The binder covers a surface of a Streptomyces nitroreductase where several loops run between helices and strands, presenting a mixture of aromatic, small and charged side chains. The starting design is an 81-residue minibinder.

Target sequence: MTDTIHDNPTPWVADHIRRFEETGGHPRPGVADLLLTTRGRRSGLLRRTALAYVRDGDAYVLTASNAGADRHPSWYLNLLAIPEVTLQVGGATFPATASESARLWPAVVDAMPSYAAYRTATTRKIPLVLVTPTRRAS

Starting binder sequence: DDEPFPHGTVEPKIIRAEKDKKGNYTLEQEIPGKFFTVTANNSKKLYKLAVKKIDELGKDAEKPQKKFMKAVAKVLIKELD

Structure prediction before any mutation:
Amino acid sequence: MTDTIHDNPTPWVADHIRRFEETGGHPRPGVADLLLTTRGRRSGLLRRTALAYVRDGDAYVLTASNAGADRHPSWYLNLLAIPEVTLQVGGATFPATASESARLWPAVVDAMPSYAAYRTATTRKIPLVLVTPTRRAS
Amino acid sequence: DDEPFPHGTVEPKIIRAEKDKKGNYTLEQEIPGKFFTVTANNSKKLYKLAVKKIDELGKDAEKPQKKFMKAVAKVLIKELD
Repeated sequence: MTDTIHDNPTPWVADHIRRFEETGGHPRPGVADLLLTTRGRRSGLLRRTALAYVRDGDAYVLTASNAGADRHPSWYLNLLAIPEVTLQVGGATFPATASESARLWPAVVDAMPSYAAYRTATTRKIPLVLVTPTRRAS
Repeated sequence: DDEPFPHGTVEPKIIRAEKDKKGNYTLEQEIPGKFFTVTANNSKKLYKLAVKKIDELGKDAEKPQKKFMKAVAKVLIKELD
């Protein structure tokens, strides 16, 4: 199959993904995590990584802080170019569509108060991404 | 183009900061690939210990990443007072 999924190879991320799969989506206590698969904007390869999320209705909110680095993470750049993504939440894997929305910062801070510090801790504007499940692709 | 994630894509998490009934302050913080816990008897000392740990464990991290981690710790610790 031409759509092999390439997991993030960084050792601690790979370990997080392994724990995610072993626990049915609960790799660590007290944090809601998901697996995100994007299509590489240049390579065309499927790239999978792990992220914390906040719920907004039926949608999932992701924060592109990139651990404070001065550059955007590749998953964010990928989904800007190709917004059709795949989420795995718990044991469920499903298609979704990504869009950017700064309006979601109050909801993110309410759910994860430490994220308020993210906005003041870096000069890079940290994007928020709303990922909405796709019921049927047609 | 779409690099593997050299700095990781799992966001650093502040697991918790708390002040217990005895006045002990605790911060538990995730730095990519590691956790640390520090405890002190006031918020100012707690922050100083956190900065020390971030500098120690983040030796290979980029300067903006360490600054970011310190700023997050500062906000959470300030909320305890």

All structures and binding effects described here are computed, and none has been measured. Each candidate is built from and compared with the reference, the best design up to that point.

## Candidate 1

Binder aspartate 1 changes to asparagine, proline 12 to glycine and proline 64 to tyrosine. The starting design cannot be placed reliably on the target, so its contacts are unknown. The predicted verdict is a roughly equivalent binder, and the start remains the reference. The binder's Gly12 backbone hydrogen-bonds to target Arg28, Tyr64 rests on target Gly68 and Ala69, and Asn1 finds no stable partner. These contacts bring no evident advantage.

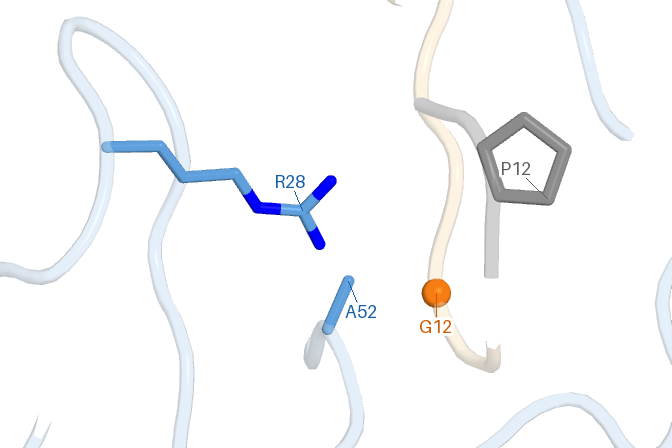
Proline 12 to glycine near target Arg28 and Ala52, with the old binder overlaid on the new pose (old side chain gray, new orange, target residues blue). Dashes in these pictures mark polar contacts in a single prediction; the text goes by what most predictions agree on, which may be fewer bonds.

## Candidate 2

The binder edits are proline 6 to aspartate, lysine 13 to tyrosine and valine 75 to glutamate, again with no known prior contacts. We expect stronger binding than the reference's, and all three are kept. Binder Asp6 forms a salt bridge with target Arg71, and Glu75 lies against target Ala117. Binder Tyr13 only grazes target Arg28, Tyr115 and Tyr118. The charge pair may help anchor the binder, although its contribution is not isolated.

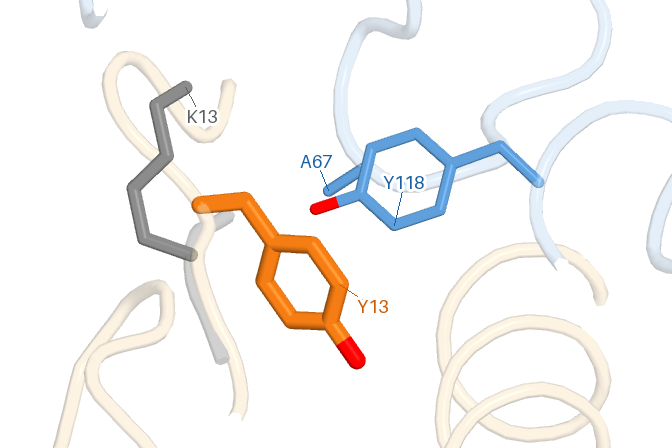
Lysine 13 to tyrosine near target Ala67 and Tyr118, with the old binder overlaid on the new pose.

## Candidate 3

Binder histidine 7, which brushes target Pro9 and Thr10, changes to asparagine, and proline 32, which sits on target Trp12, to leucine. Carrying these loop edits, the binder forms a stronger predicted interaction and becomes the reference. Binder Leu32 stays on Trp12, while Asn7 makes glancing contacts that include target Asn8 and Asn66. The binder's Asp6 backbone gains a hydrogen bond to target Asn8, and Ile15 reaches target Ser114. Leucine may cover the tryptophan ring better, but either edit could be responsible.

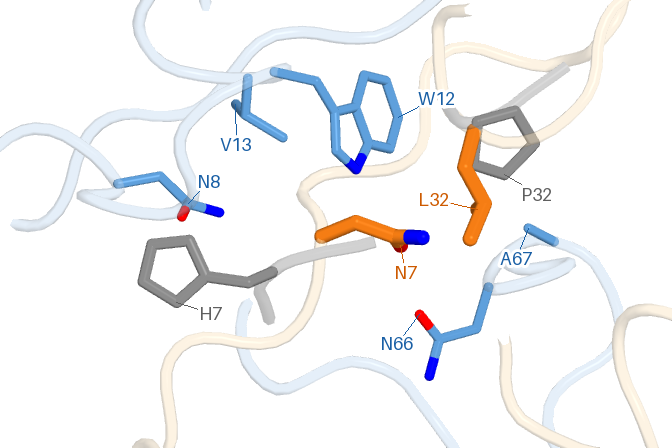
Histidine 7 to asparagine and proline 32 to leucine near target Asn8, Trp12 and Asn66, with the old binder overlaid on the new pose.

## Candidate 4

Binder glutamate 11 changes to threonine, glutamate 30 to arginine and phenylalanine 68 to isoleucine. The old residues respectively hydrogen-bond to target Ser65, pair with Arg28, and lie across Ala67, Gly68, Tyr118, Ala121 and Thr122. The computed annotation is strongly affinity-reducing, and the edits are dropped. No reliable binding arrangement remains. Placing arginine opposite target Arg28 plausibly turns attraction into repulsion, and the other edits may add to the loss.

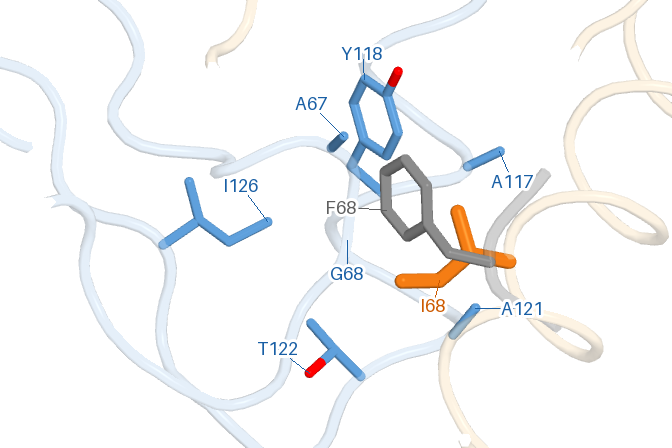
Phenylalanine 68 to isoleucine with target Ala67, Gly68, Tyr118 and Thr122.

## Candidate 5

Binder threonine 9, in light contact with target residues including Trp12, Ala50 and Asn66, changes to alanine. Alanine 17, which has no stable contact, changes to threonine. In the prediction the pair helps binding, and it is carried forward. Binder Ala9 skims target Asn8, Thr49, Ala50 and Leu51, while Thr17 stays unengaged. Binder Asp6 gains target Ser74, and Ile15 leaves target Ser114. A smaller residue may let the loop settle, but the contacts offer no clear explanation.

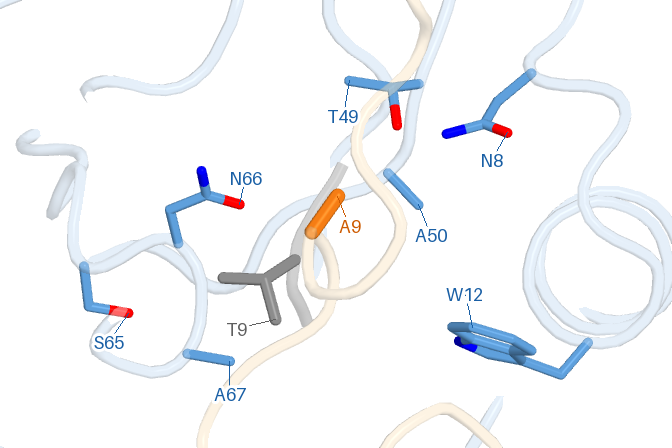
Threonine 9 to alanine with target Asn8, Trp12, Thr49 and Ala50.

## Candidate 6

Binder proline 4, whose backbone hydrogen-bonds to target Ser74, changes to asparagine, and leucine 32, on target Trp12, to glutamate. Following these edits, predicted binding is reduced, and the reference stands. Binder Asn4 now meets target Arg47, Glu32 remains on target Trp12, and Pro12 loses target Tyr115. A carboxylate probably suits the aromatic surface less well than leucine does.

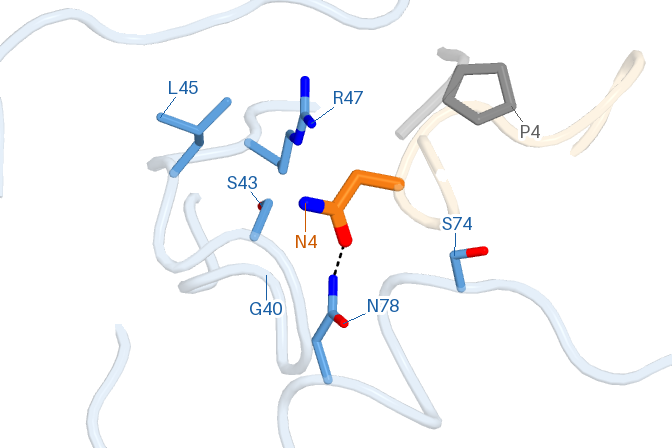
Proline 4 to asparagine near target Arg47 and Ser74, with the old binder overlaid on the new pose.

## Candidate 7

The edits are glutamate 3 to glutamine, alanine 9 to leucine and phenylalanine 68 to arginine. Binder Glu3 hydrogen-bonds to the target's Arg41–Ser43 loop and pairs with its Arg47. Binder Ala9 lies lightly by target Ala50, and Phe68 covers the patch around target Tyr118. The predicted verdict is a severely impaired binder, which is set aside. It can no longer be placed reliably. Lost charge pairing, crowding in the loop and a charge on a largely nonpolar patch are all possible causes.

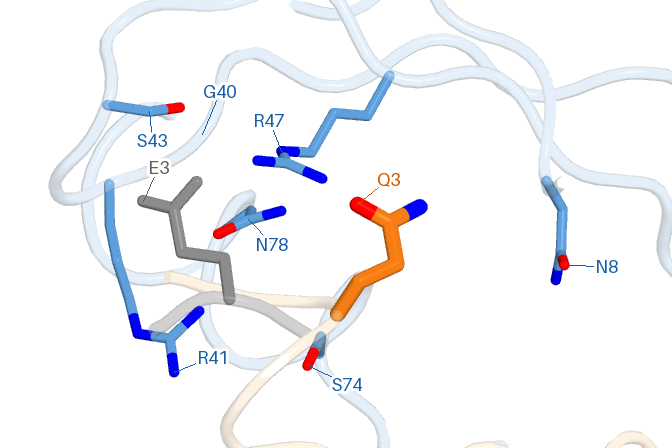
Glutamate 3 to glutamine near target Arg41, Ser43 and Arg47, with the candidate overlaid on the earlier pose.

## Candidate 8

Binder glutamate 3, paired with target Arg47, changes to isoleucine. Valine 10, against target Val13, His16 and Ala50, changes to threonine, and proline 12, against target Ala52 and Tyr115, to tryptophan. We expect weaker binding than the reference's, so none is kept. Binder Thr10 hydrogen-bonds to target His16 and the Ala50 backbone, and Trp12 covers target Arg28 and Val31. However, binder Ile3 has no lasting contact, and its neighbors Pro4 and Phe5 lose interactions. Loosening this segment may outweigh the gains.

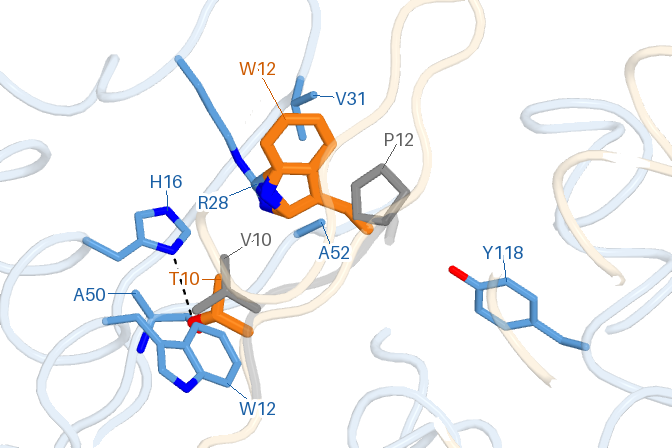
Valine 10 to threonine and proline 12 to tryptophan with target His16, Arg28, Val31 and Ala50.

## Candidate 9

Binder proline 12 changes to alanine, glutamate 62 to glutamine and phenylalanine 68 to isoleucine. On the target, the proline touches Ala52 and Tyr115, the glutamate pairs with Arg71, and the phenylalanine spans the Ala67 loop and Tyr118 helix. Carrying these edits, the binder forms a far weaker predicted interaction and is discarded. The pose moves, with binder Ala12 on target Arg28 and Gln62 trading the salt bridge for a hydrogen bond to the target's Asp70 backbone. Binder Ile68 keeps the helix but loses target Ala67 and Gly68, suggesting that it lacks the ring's reach.

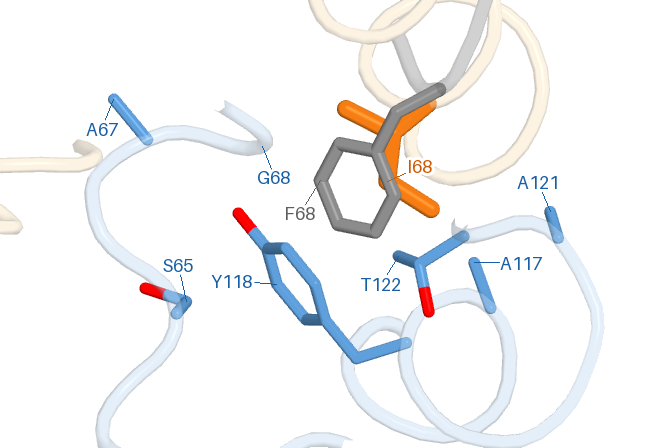
Phenylalanine 68 to isoleucine with target Ala67, Gly68, Ala117 and Tyr118.

## Candidate 10

Binder glycine 8, which grazes target Trp12, Asn66 and Ala67, changes to tyrosine, and phenylalanine 68, on the target's Tyr118 patch, to valine. As modelled, the pair hurts binding and is not retained. Binder Tyr8 lies against target Trp12 and Ala67. Binder Val68 keeps target Gly68, Tyr118 and Ala121 but misses Ala67 and Thr122, and binder Ala71 and Leu76 in the same helix also lose contacts. Valine probably underfills the patch.

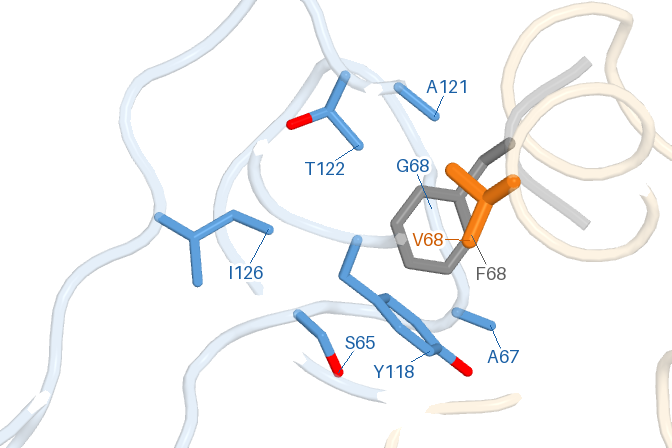
Phenylalanine 68 to valine with target Gly68, Tyr118, Ala121 and Thr122.

## Candidate 11

The edits are proline 4 to asparagine, valine 10 to proline and isoleucine 15 to lysine. Binder Pro4 bonds through its backbone to target Ser74, Val10 touches target Val13, His16 and Ala50, and binder Ile15 has no stable partner. The computed annotation is strongly affinity-enhancing, and this candidate becomes the reference.

In a shifted pose, binder Pro10 adds target Trp12 and Leu51 to valine's contacts, Asn4 meets target Arg47, and Lys15 stays free. Binder Glu3 gains a backbone hydrogen bond to target Ser74, and Asp6 a hydrogen bond to target Asn66. Proline may stiffen the loop while filling a hydrophobic site, though the credit belongs to the set.

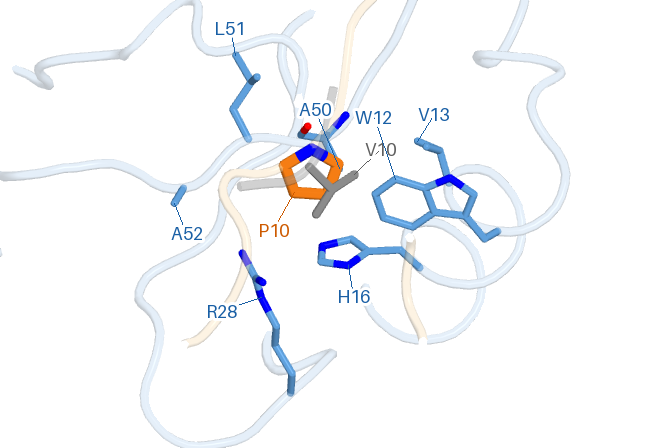
Valine 10 to proline with target Trp12, Val13, His16, Ala50 and Leu51.

## Candidate 12

Binder asparagine 7, hydrogen-bonded to target Asn8, Thr49 and Trp75, changes to leucine. Leucine 32, on target Trp12, changes to phenylalanine, and glutamate 75, on target Ala116 and Ala117, to alanine. Following these edits, predicted binding is reduced, and the reference is unchanged. Binder Leu7 packs broadly and makes backbone hydrogen bonds with target Ser74 and Trp75, and Phe32 keeps target Trp12. Binder Ala75 scarcely reaches target Ala117. The loss may reflect thinner helix packing or the missing asparagine amide.

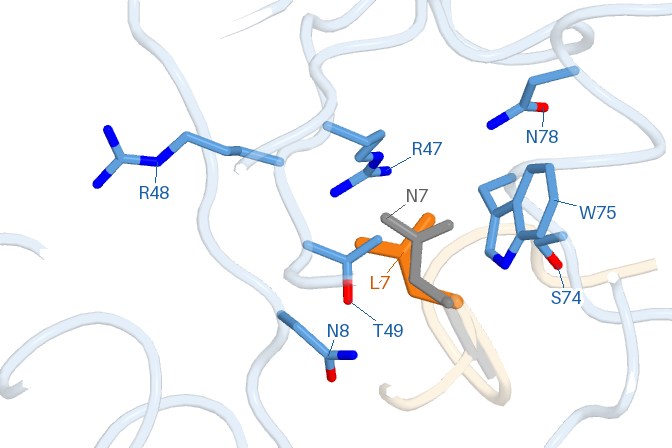
Asparagine 7 to leucine with target Asn8, Thr49, Ser74 and Trp75.

## Candidate 13

Binder aspartate 6, which pairs with target Arg71 and hydrogen-bonds to Asn66 and Ser74, changes to isoleucine. Proline 10, in the hydrophobic site beside target Val13, reverts to valine. The predicted verdict is a greatly impaired binder, and neither edit is kept. The binder shifts, leaving Ile6 with backbone hydrogen bonds to target Asn8 and Thr49, and Val10 on target Ala67. The loop appears to lose a polar and a nonpolar anchor together.

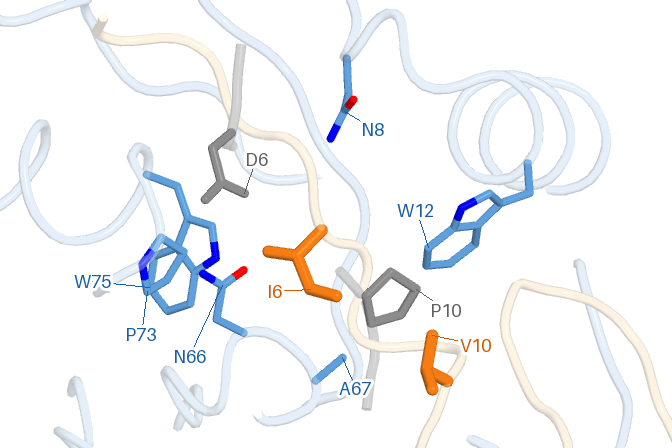
Aspartate 6 to isoleucine and proline 10 to valine near target Asn8, Trp12, Asn66 and Ala67, with the old binder overlaid on the new pose.

## Candidate 14

Binder aspartate 1 changes to arginine, leucine 32 to serine and glutamate 62 to aspartate. Their respective target partners are Arg42, Trp12 and, through a salt bridge, Arg71. We expect weaker binding, so the reference holds. Binder Arg1 lands near the like charge of target Arg71, Ser32 still touches target Trp12, and Asp62 loses stable contact. Repulsion, a shortened acid and reduced hydrophobic cover could each contribute.

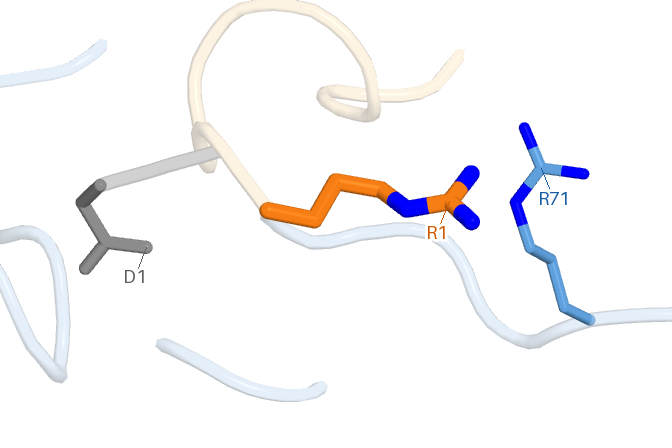
Aspartate 1 to arginine near target Arg71, with the old binder overlaid on the new pose.

## Candidate 15

Binder glutamate 11, whose side chain hydrogen-bonds to target Ser65 and the Ala52 backbone, changes to arginine, and leucine 32, on target Trp12, to threonine. Carrying both, the binder forms a much weaker predicted interaction and is dropped. Binder Arg11 retains a backbone hydrogen bond to target Arg28 and bonds to target Tyr115, but loses both of glutamate's side-chain bonds. Binder Thr32 stays on Trp12, while Asp6 loses its bond to target Asn66. The site around target Ser65 seems to prefer a hydrogen-bond acceptor to a bulky donor.

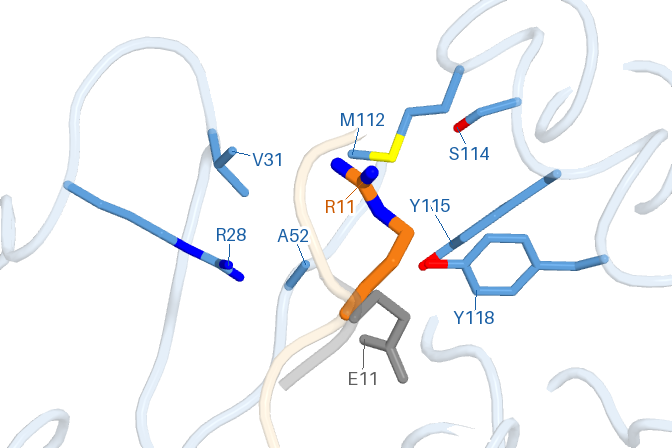
Glutamate 11 to arginine with target Arg28, Ala52, Tyr115 and Tyr118.

## Candidate 16

Binder glutamate 3, now salt-bridged to target Arg41 and Arg42, changes to glutamine, and aspartate 6, bonded to target Asn66, Arg71 and Ser74, to proline. The computed annotation is affinity-reducing, and the edits are not adopted. Binder Gln3 rests on target Arg47, and the Pro6 backbone hydrogen-bonds to target Thr10. Losing the salt bridges is a likely cause, and proline also lacks a backbone hydrogen to donate.

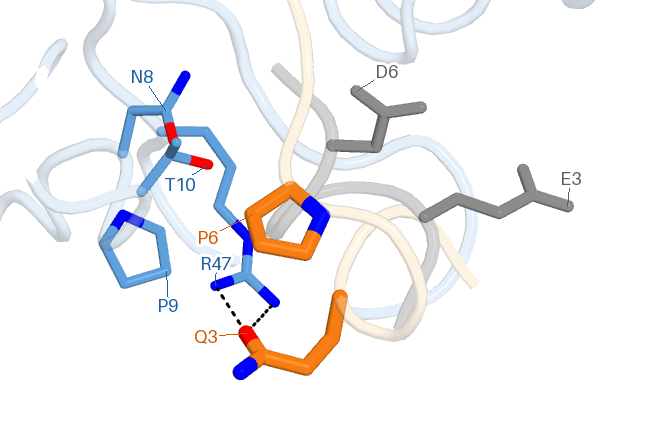
Glutamate 3 to glutamine and aspartate 6 to proline near target Thr10 and Arg47, with the old binder overlaid on the new pose.

## Candidate 17

Binder isoleucine 14 changes to valine, glutamate 30 to lysine and leucine 32 to alanine. The old residues respectively brush target Ser114, pair with Arg28 and cover Trp12. In the prediction these edits hurt binding severely, and they are rejected. No dependable pose emerges. As in candidate 4, a positive charge replaces the partner of target Arg28, which suggests repulsion, although neither candidate isolates that edit.

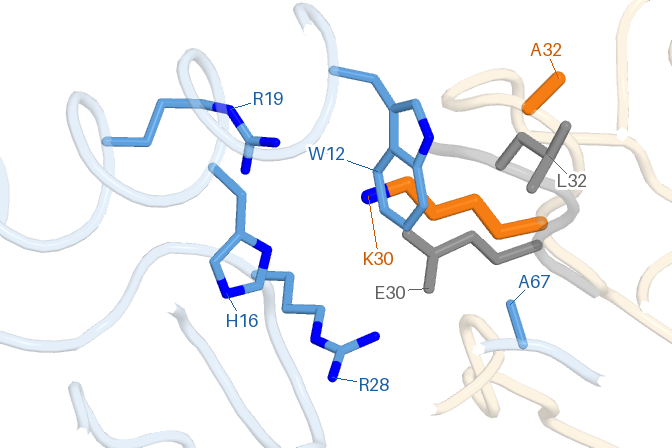
Glutamate 30 to lysine and leucine 32 to alanine near target Trp12 and Arg28, with the candidate overlaid on the earlier pose.

## The resulting design

Candidate 11 is the best overall, with a confidently modelled interface and far stronger predicted binding than the start. It combines the edits of candidates 2, 3, 5 and 11.

Final binder sequence: DDENFDNGAPEPYIKRTEKDKKGNYTLEQEILGKFFTVTANNSKKLYKLAVKKIDELGKDAEKPQKKFMKAVAKELIKELD

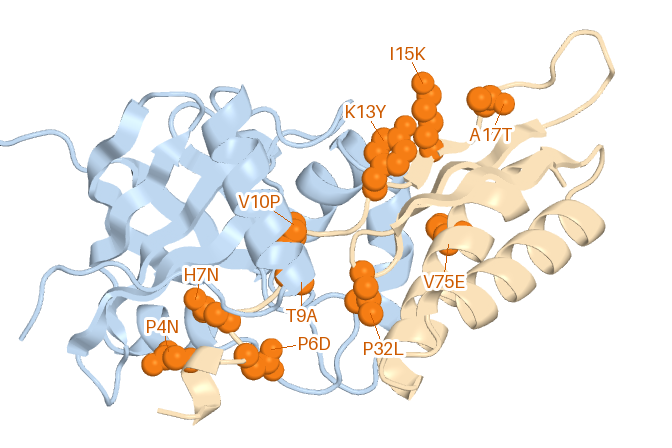
The final complex, with the target pale blue, the binder pale orange and side chains that differ from the start as orange spheres.

Because every candidate combines edits, preferences at single positions are inferences. The predictions favor acidic binder residues facing the target's arginines: Glu3 at Arg41 and Arg42, Asp6 and Glu62 at Arg71, and Glu30 at Arg28. The binder's N-terminal loop carries much of the interface, with Asn7 and Glu11 supplying hydrogen bonds, a small residue at position 9, and Pro10 seated among target Trp12, Val13, His16, Ala50 and Leu51.

They also favor binder Leu32 on target Trp12, and the aromatic ring of binder Phe68 between the target's Ala67 loop and Tyr118 helix, supported by binder Glu75. They disfavor neutralizing or reversing the interface acids, especially with positive charges at positions 11 and 30, and replacing Phe68 with a smaller or charged side chain. Every replacement of Leu32 occurs in a candidate predicted to be weaker, even when it still touches target Trp12, so keeping a contact is not enough to justify an edit.